Mutating an antibody Fv against a Bacteroidota sorting domain protein

The target is a secretion system C-terminal sorting domain-containing protein from Bacteroidota.

Target sequence: MLRFGTEIVNFIQNNNIMKQKLLFLFFLISSFVFSQTTHQYPWNMQSTNQTINIEIGDTVVWTWGSGTHNLISTGGVESFDSGYHGTGHVFSHTFNLVGSTTFTCSPHASMYGVVNVTDPLSVNDYNIIQLDVYPNPAFDIVNIKLNTLNEDADLEIYNMLGKVVMKKSYDLNAESLSIDISEFATGVYILKVSNSESTSYKRFIKK

Starting Fv, numbered sequentially along each chain: VH: DVQLQESGPSLVKPSQTLSLTCSVTGDSLTRDDFSWIRKFPGNRLEYMGFVAEDEDNIYNPSLKSRISITRDTSKNQYYLDLNSVTTEDTATYYCANDFIQYWGQGTLVTVSA VL: DIVLTQSPATLSVTPGNSVSLSCRASQSVSDNLHWYQQKSHESPRLLIKYVSTRLSGIPSRFSGSGSGTDFTLSINSVETEDFGMYFCQQNKRMPFTFGGGTKLEIK

Backbone model:
Amino acid sequence: MLRFGTEIVNFIQNNNIMKQKLLFLFFLISSFVFSQTTHQYPWNMQSTNQTINIEIGDTVVWTWGSGTHNLISTGGVESFDSGYHGTGHVFSHTFNLVGSTTFTCSPHASMYGVVNVTDPLSVNDYNIIQLDVYPNPAFDIVNIKLNTLNEDADLEIYNMLGKVVMKKSYDLNAESLSIDISEFATGVYILKVSNSESTSYKRFIKK
Amino acid sequence: DVQLQESGPSLVKPSQTLSLTCSVTGDSLTRDDFSWIRKFPGNRLEYMGFVAEDEDNIYNPSLKSRISITRDTSKNQYYLDLNSVTTEDTATYYCANDFIQYWGQGTLVTVSA
Amino acid sequence: DIVLTQSPATLSVTPGNSVSLSCRASQSVSDNLHWYQQKSHESPRLLIKYVSTRLSGIPSRFSGSGSGTDFTLSINSVETEDFGMYFCQQNKRMPFTFGGGTKLEIK
């Protein structure tokens, strides 16, 4: 009579553990994605050739000194216009585009600058592996198609237990590759293709 | 606190230059921007321009070819010169501080032959 | 140029009643919108800067609201000294421009 309750408790515990692991992974990924910085600058008659170097997603905050000023973009990738304000005004802009934006105080030729935005996480498209596997499901042969790459790649096939069942090197200029899987057991497999800069995965089914 | 007084001719002939002076007390010209504004018959206000601390001036584009605004910080004075006037420049002329908060009393200038 | 359109051109009110004056901008001026009062034979007087900030000495019956393109000056319980012209003005971009005015007069 108590065996049925034990199976339900085990099932619930396993699902909760899986959910907590997924939530923990989500928190870790979210923490890496949301790093942003705020940069503080004065805006006054001494703000000549103000050169600001920031990363994408960062915010610049300008605080007015004495007198009346505006702060307006004059060229480049972003656009902003504070309008005219007096002493102590605070104006901010968050920069979301890579590139440069020049700015000035319209009546004060000595007040000008540039914001230079870079993206330290930029990745070269030539190093991203685009992978296709067919047919899926497959019987005796699986075909692998890759985009044109700048370097050779390593291929590995894993079974459902996470064991490597095949390793092979892939030549740079091959358009397609056929792999004999006639001796593979029926089931789900993971194909991993990697080079020095990126890794791609694809799932296929052996029938 | 800040007191502004316009002075200059009340009558100017067409094609001449209109020259006005704004005298300021109770503040320093080196820190404030000052503006010139005029009010036409019929209650229409027009912003003419201002002089900035480093003499980088901004003018209303409709006046840019005819207007000059200058200052003398040693005398706490601002000046307006409007060239080649016509009867359409007849107005009451005001000087004002930054934010256009404190205004002078205004001076009526009539442009007539 | 940014055009400011004020409505109504004339507003007749009995002292003690409340009124609202409208100013509409031809493009967004954000919060760079100011209100002036000019009584007969006087210079303009700044009442409210940046939409809603009353200057020192301005009675609390005056208030401003709005953003972007649509702005309102409200006067609760109008008093006899409030009659005169009211102008809105923008300093978002040069040239700074004024509205055509609303005349507030006794009904």

All structures and binding outcomes here are computed predictions, not laboratory measurements.

The first mutant, with heavy-chain A to T at position 52 and D to N at position 98, is predicted to bind the target better than the starting design. In CDR-H2, T52 only grazes target H108, which A52 rested against. In CDR-H3, N98 hydrogen bonds to target T68, where D98 had no lasting contact, and heavy-chain D33 also gains bonds to T68. These bonds may explain the gain, though neither mutation can take sole credit. Both enter the working design.

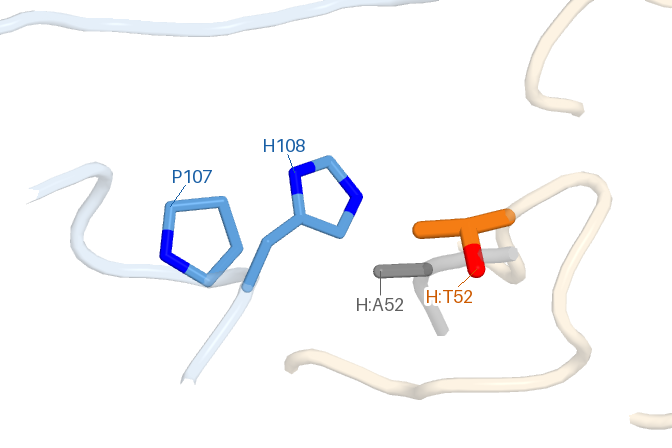
Heavy-chain A to T at position 52 near target P107 and H108, with the old side chain gray, the new one orange and target residues blue. Dashes in these pictures mark polar contacts in a single prediction; a bond that most other predictions lack is treated as absent in the text.

The computed verdict on heavy-chain I to L at position 58 with light-chain R to F at position 93 is greatly reduced binding. I58 lay against target P107, and R93 formed a salt bridge with target D81. Phenylalanine cannot supply that charge, a plausible cost, but the mutant's pose is too uncertain to interpret. Neither mutation is kept.

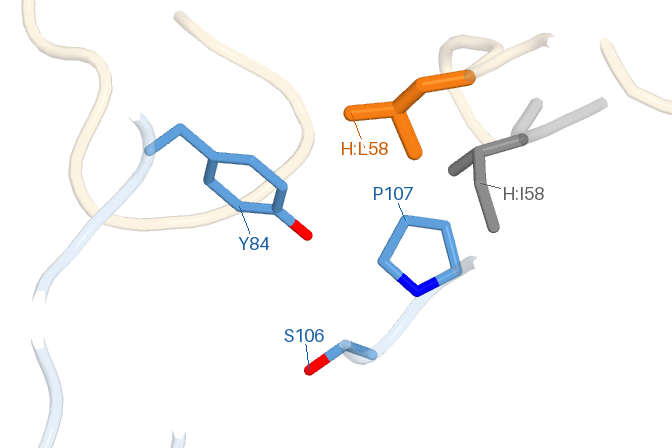
Heavy-chain I to L at position 58, with target Y84, S106 and P107.

With heavy-chain F to P at position 99 and light-chain N to S at position 91, predicted association is disfavored relative to the working design. Proline still meets target H85 and G86. Serine keeps the backbone-to-backbone bond with target Y84 but loses asparagine's packing and second hydrogen bond there, and light-chain N32 trades its Y84 bond for one to H85. A looser hold on Y84 may be responsible, and the pair is dropped.

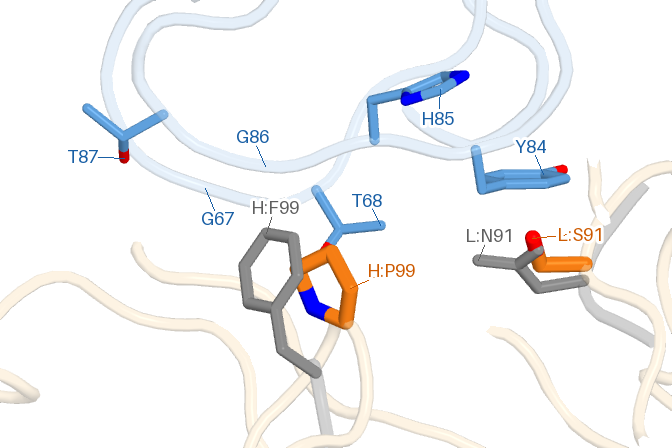
Heavy-chain F to P at position 99 and light-chain N to S at position 91, with target T68, Y84, H85 and G86.

Light-chain K to N at position 92 is modeled next, and it appears to impair binding. This CDR-L3 lysine lay along target D81 and bonded to its backbone. Asparagine hydrogen bonds to D81 without the packing, and light-chain N32 loses its bond to target Y84. Despite new heavy-chain contacts, lysine's length and charge seem more valuable beside this acidic residue, so K92 stays.

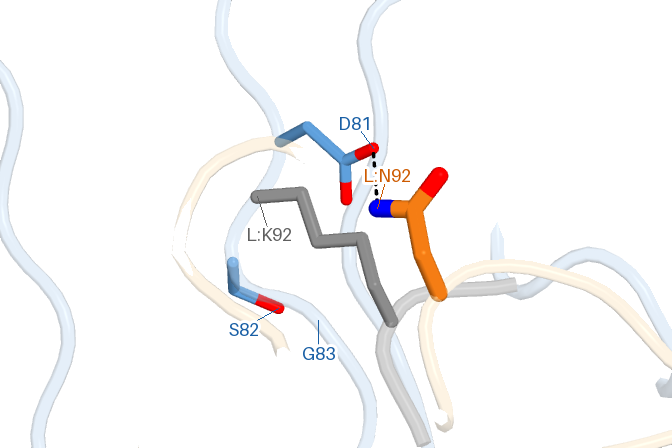
Light-chain K to N at position 92, with target D81, S82 and G83.

Here is the takeaway for heavy-chain F to I at position 50 with F to L at position 99: predicted binding improves. F50 sat against target P107, whereas I50 only brushes target T68. L99 has no stable contact to replace those of F99 with target H85 and G86. The contacts do not explain the gain, but both mutations join the working design.

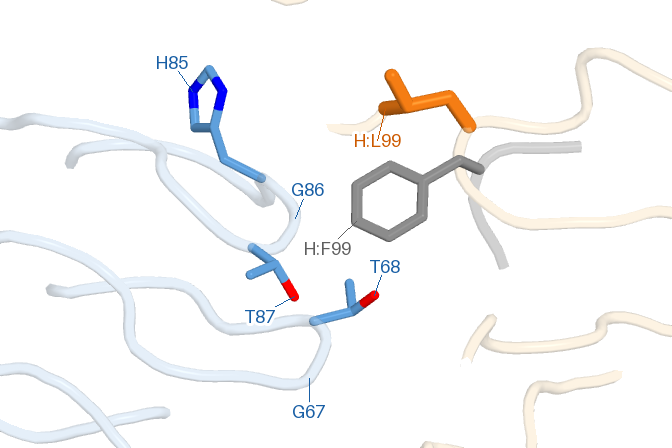
Heavy-chain F to L at position 99, with target T68, H85 and G86.

The mutant with heavy-chain N to I at position 57 and light-chain F to L at position 96 is expected to be far less able to bind. Position 57 loses only a marginal contact with target H108. F96, however, pressed against target Y84, which leucine hardly reaches. Lost aromatic packing is the likelier cause, and both mutations are discarded.

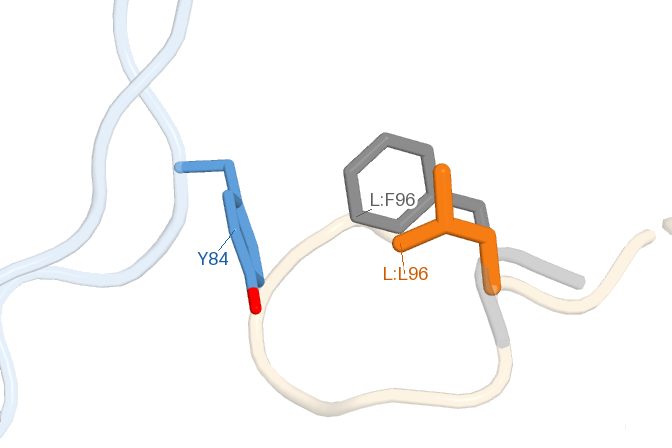
Light-chain F to L at position 96, with target Y84.

The predicted verdict on heavy-chain E to G at position 55 is greatly improved binding. Neither residue holds a contact with the target. Elsewhere, heavy-chain D32 settles against target G67 and hydrogen bonds to the backbone and side chain of target T68, while heavy-chain D56 leaves target H108. Glycine permits unusual backbone angles, so it may relax CDR-H2 and let neighboring CDR-H1 engage; removing a charge could also help. The working design takes G55.

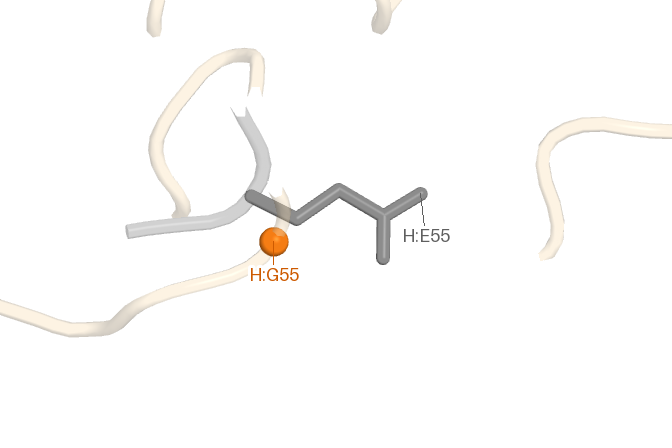
Heavy-chain E to G at position 55, with the old binder laid onto the new pose and no target residue close enough to draw.

For the binder carrying heavy-chain I to F at position 50 and E to P at position 53, computed association is strongly disfavored. The restored F50 regains firm contact with target P107, but P53 gives up glutamate's packing against target M45 and merely skims target G67 and H108. Proline may also constrain CDR-H2, though the two effects cannot be separated. The working design stands.

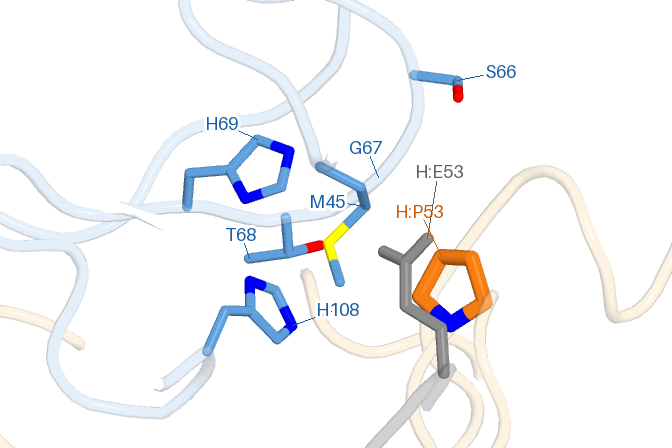
Heavy-chain E to P at position 53, with target M45, G67 and H108.

Modeling heavy-chain L to H at position 99 with light-chain N to H at position 91 suggests severely impaired binding. L99, which now nestles against target T68, H85 and G86, gives way to a histidine that scarcely reaches G86. H91 retains only the backbone-to-backbone bond with target Y84. The pose shifts and heavy-chain D32 loses its contacts, suggesting that one or both rings fit poorly. Neither is adopted.

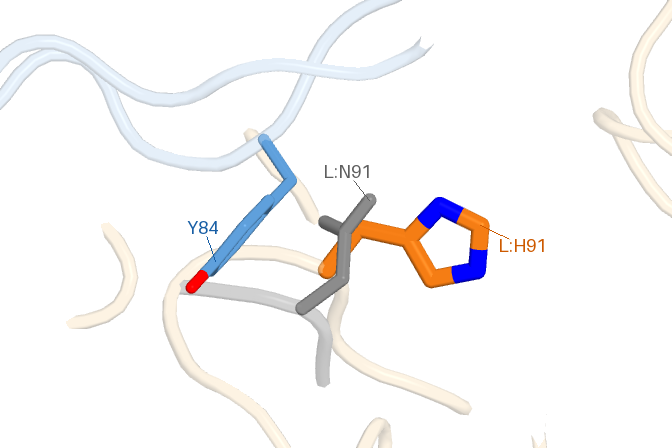
Light-chain N to H at position 91, with target Y84.

The takeaway for heavy-chain D to S at position 32 with D to W at position 54 is that predicted binding deteriorates sharply. Tryptophan meets target M45 as aspartate did, but serine loses the hold on target G67 and T68, perhaps because it is shorter and uncharged. Heavy-chain D33 also loses its bond to target H108. Both aspartates stay.

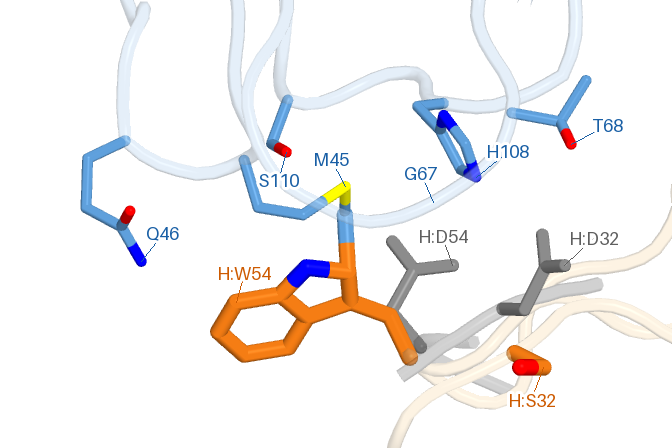
Heavy-chain D to W at position 54 and D to S at position 32, with target M45, G67, T68 and H108.

Heavy-chain D to T at position 33 is predicted to leave the Fv much less able to bind. This CDR-H1 aspartate both hydrogen bonds to and rests against target H108, while threonine makes only glancing contact. Heavy-chain E53 picks up a bond to H108, but heavy-chain D32 and D54 lose contacts, so D33 may help seat its neighbors. The mutation is rejected.

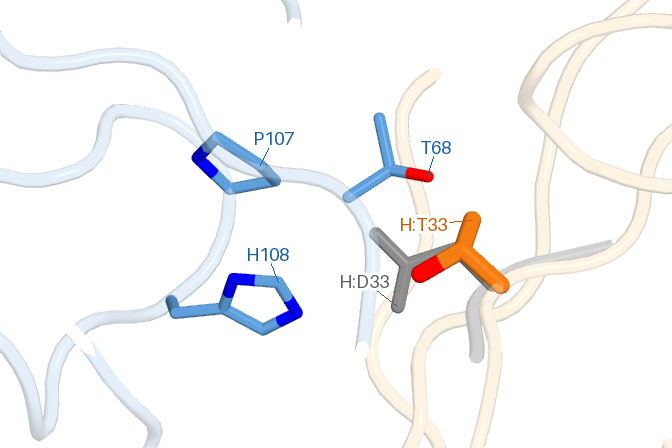
Heavy-chain D to T at position 33, with target T68, P107 and H108.

The modeled verdict on heavy-chain D to N at position 33 is greatly reduced binding. Asparagine only skirts target T68, P107 and H108, and heavy-chain D32 again loosens. Since asparagine nearly matches aspartate in shape, and threonine is also neutral, the charged carboxylate is probably what suits the target histidine. D33 remains.

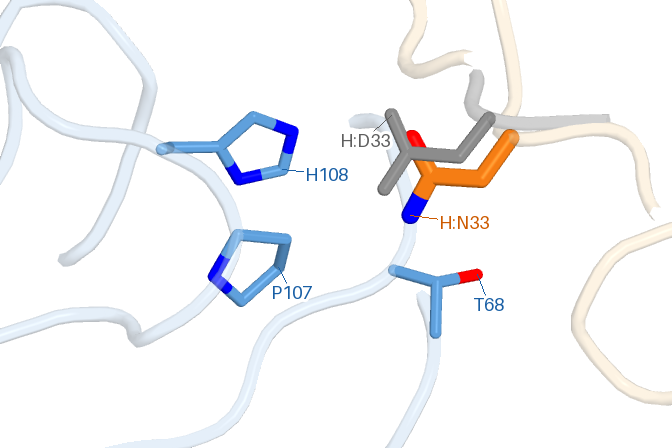
Heavy-chain D to N at position 33, with target T68, P107 and H108.

With heavy-chain D to G at position 32 and light-chain N to Y at position 91, predicted association is heavily disfavored relative to the working design. Glycine has no side chain to engage target G67 and T68, and tyrosine keeps just the backbone-to-backbone bond with target Y84. Either loss could account for the result, and neither mutation is retained.

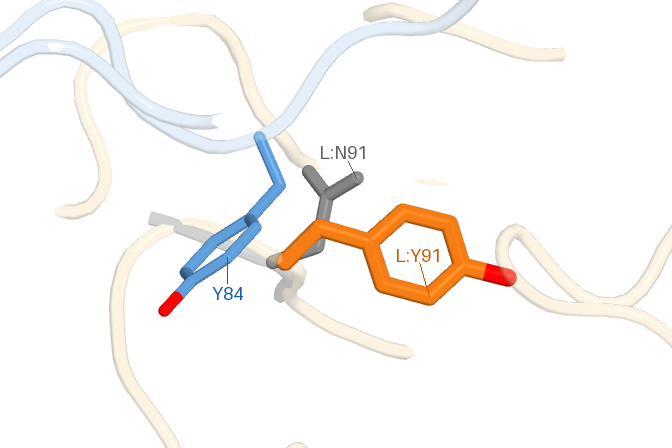
Light-chain N to Y at position 91, with target Y84.

Modeled together, heavy-chain T to M at position 52 and light-chain N to G at position 91 appear to impair binding severely. Methionine leans on target H108, as T52 does in the working design, but heavy-chain D33 replaces D32 at target G67 and T68. Glycine keeps only the backbone-to-backbone bond with target Y84, like every other replacement at position 91, which hints that asparagine's side chain matters. The pair is set aside.

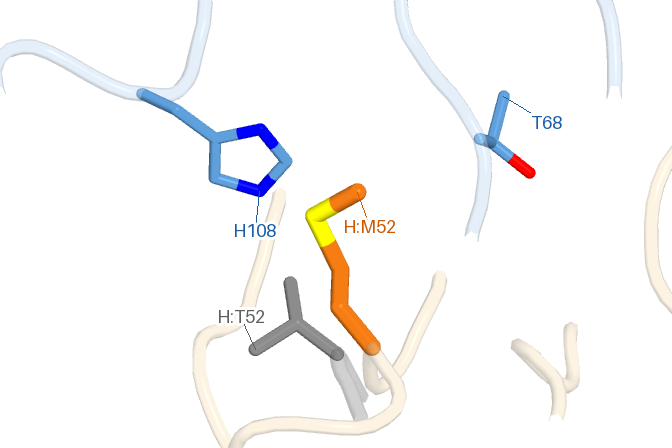
Heavy-chain T to M at position 52, with target T68 and H108 and the old binder laid onto the new pose.

For light-chain R to V at position 93 with M to V at position 94, the takeaway is that expected binding deteriorates steeply. V93 cannot form the salt bridge with target D81, and V94 touches target Y84 without spanning to target P107 as methionine did. Heavy-chain D32 also loses contacts. Valine seems to lack the charge and reach these CDR-L3 sites use, so neither mutation is kept.

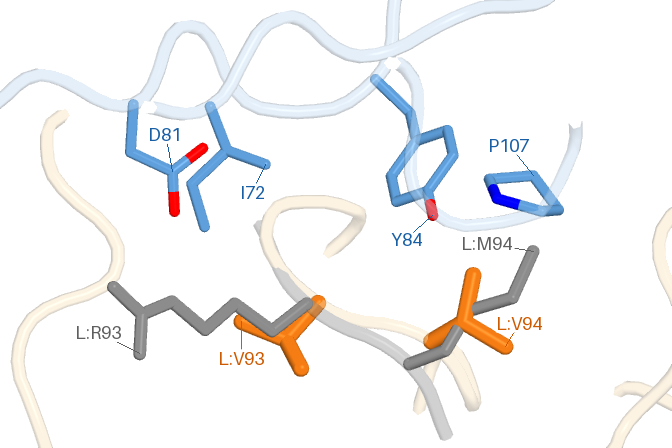
Light-chain M to V at position 94 and R to V at position 93, with target I72, D81, Y84 and P107.

The best design carries five heavy-chain mutations: F to I at position 50, A to T at position 52, E to G at position 55, D to N at position 98 and F to L at position 99. It is predicted to bind far better than the starting Fv, with a confidently modeled interface.

Final sequence: VH: DVQLQESGPSLVKPSQTLSLTCSVTGDSLTRDDFSWIRKFPGNRLEYMGIVTEDGDNIYNPSLKSRISITRDTSKNQYYLDLNSVTTEDTATYYCANNLIQYWGQGTLVTVSA VL: DIVLTQSPATLSVTPGNSVSLSCRASQSVSDNLHWYQQKSHESPRLLIKYVSTRLSGIPSRFSGSGSGTDFTLSINSVETEDFGMYFCQQNKRMPFTFGGGTKLEIK

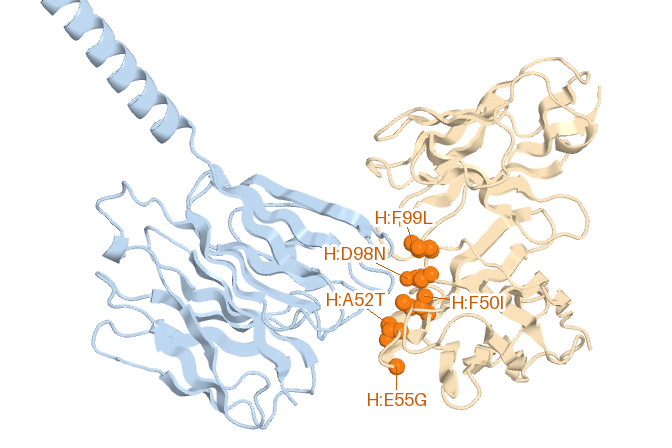
The final complex, with the target pale blue, the binder pale orange and side chains that differ from the start as orange spheres.

Along the target loop from D81 to G86, the predictions favor the original light-chain residues: hydrogen bonding from N32, Y50 and N91 to the backbone of target Y84, aromatic F96 and long, flexible M94 against that tyrosine, and positively charged K92 and R93 beside target D81. On the heavy-chain side, they favor aspartates at positions 32 and 33, facing target T68 and H108 respectively, and glycine at position 55, which seems to help indirectly. Heavy-chain packing completes the interface, with T52 on target H108, E53 and D54 on target M45, I58 on target P107, N98 on target T68, and aliphatic L99 across target T68, H85 and G86.

The predictions argue most directly against a neutral residue at heavy-chain position 33 and asparagine at light-chain position 92. Less certainly, because the evidence comes from paired mutations, they discourage shrinking heavy-chain D32, placing proline at heavy-chain position 53, and replacing light-chain N91, R93, M94 or F96.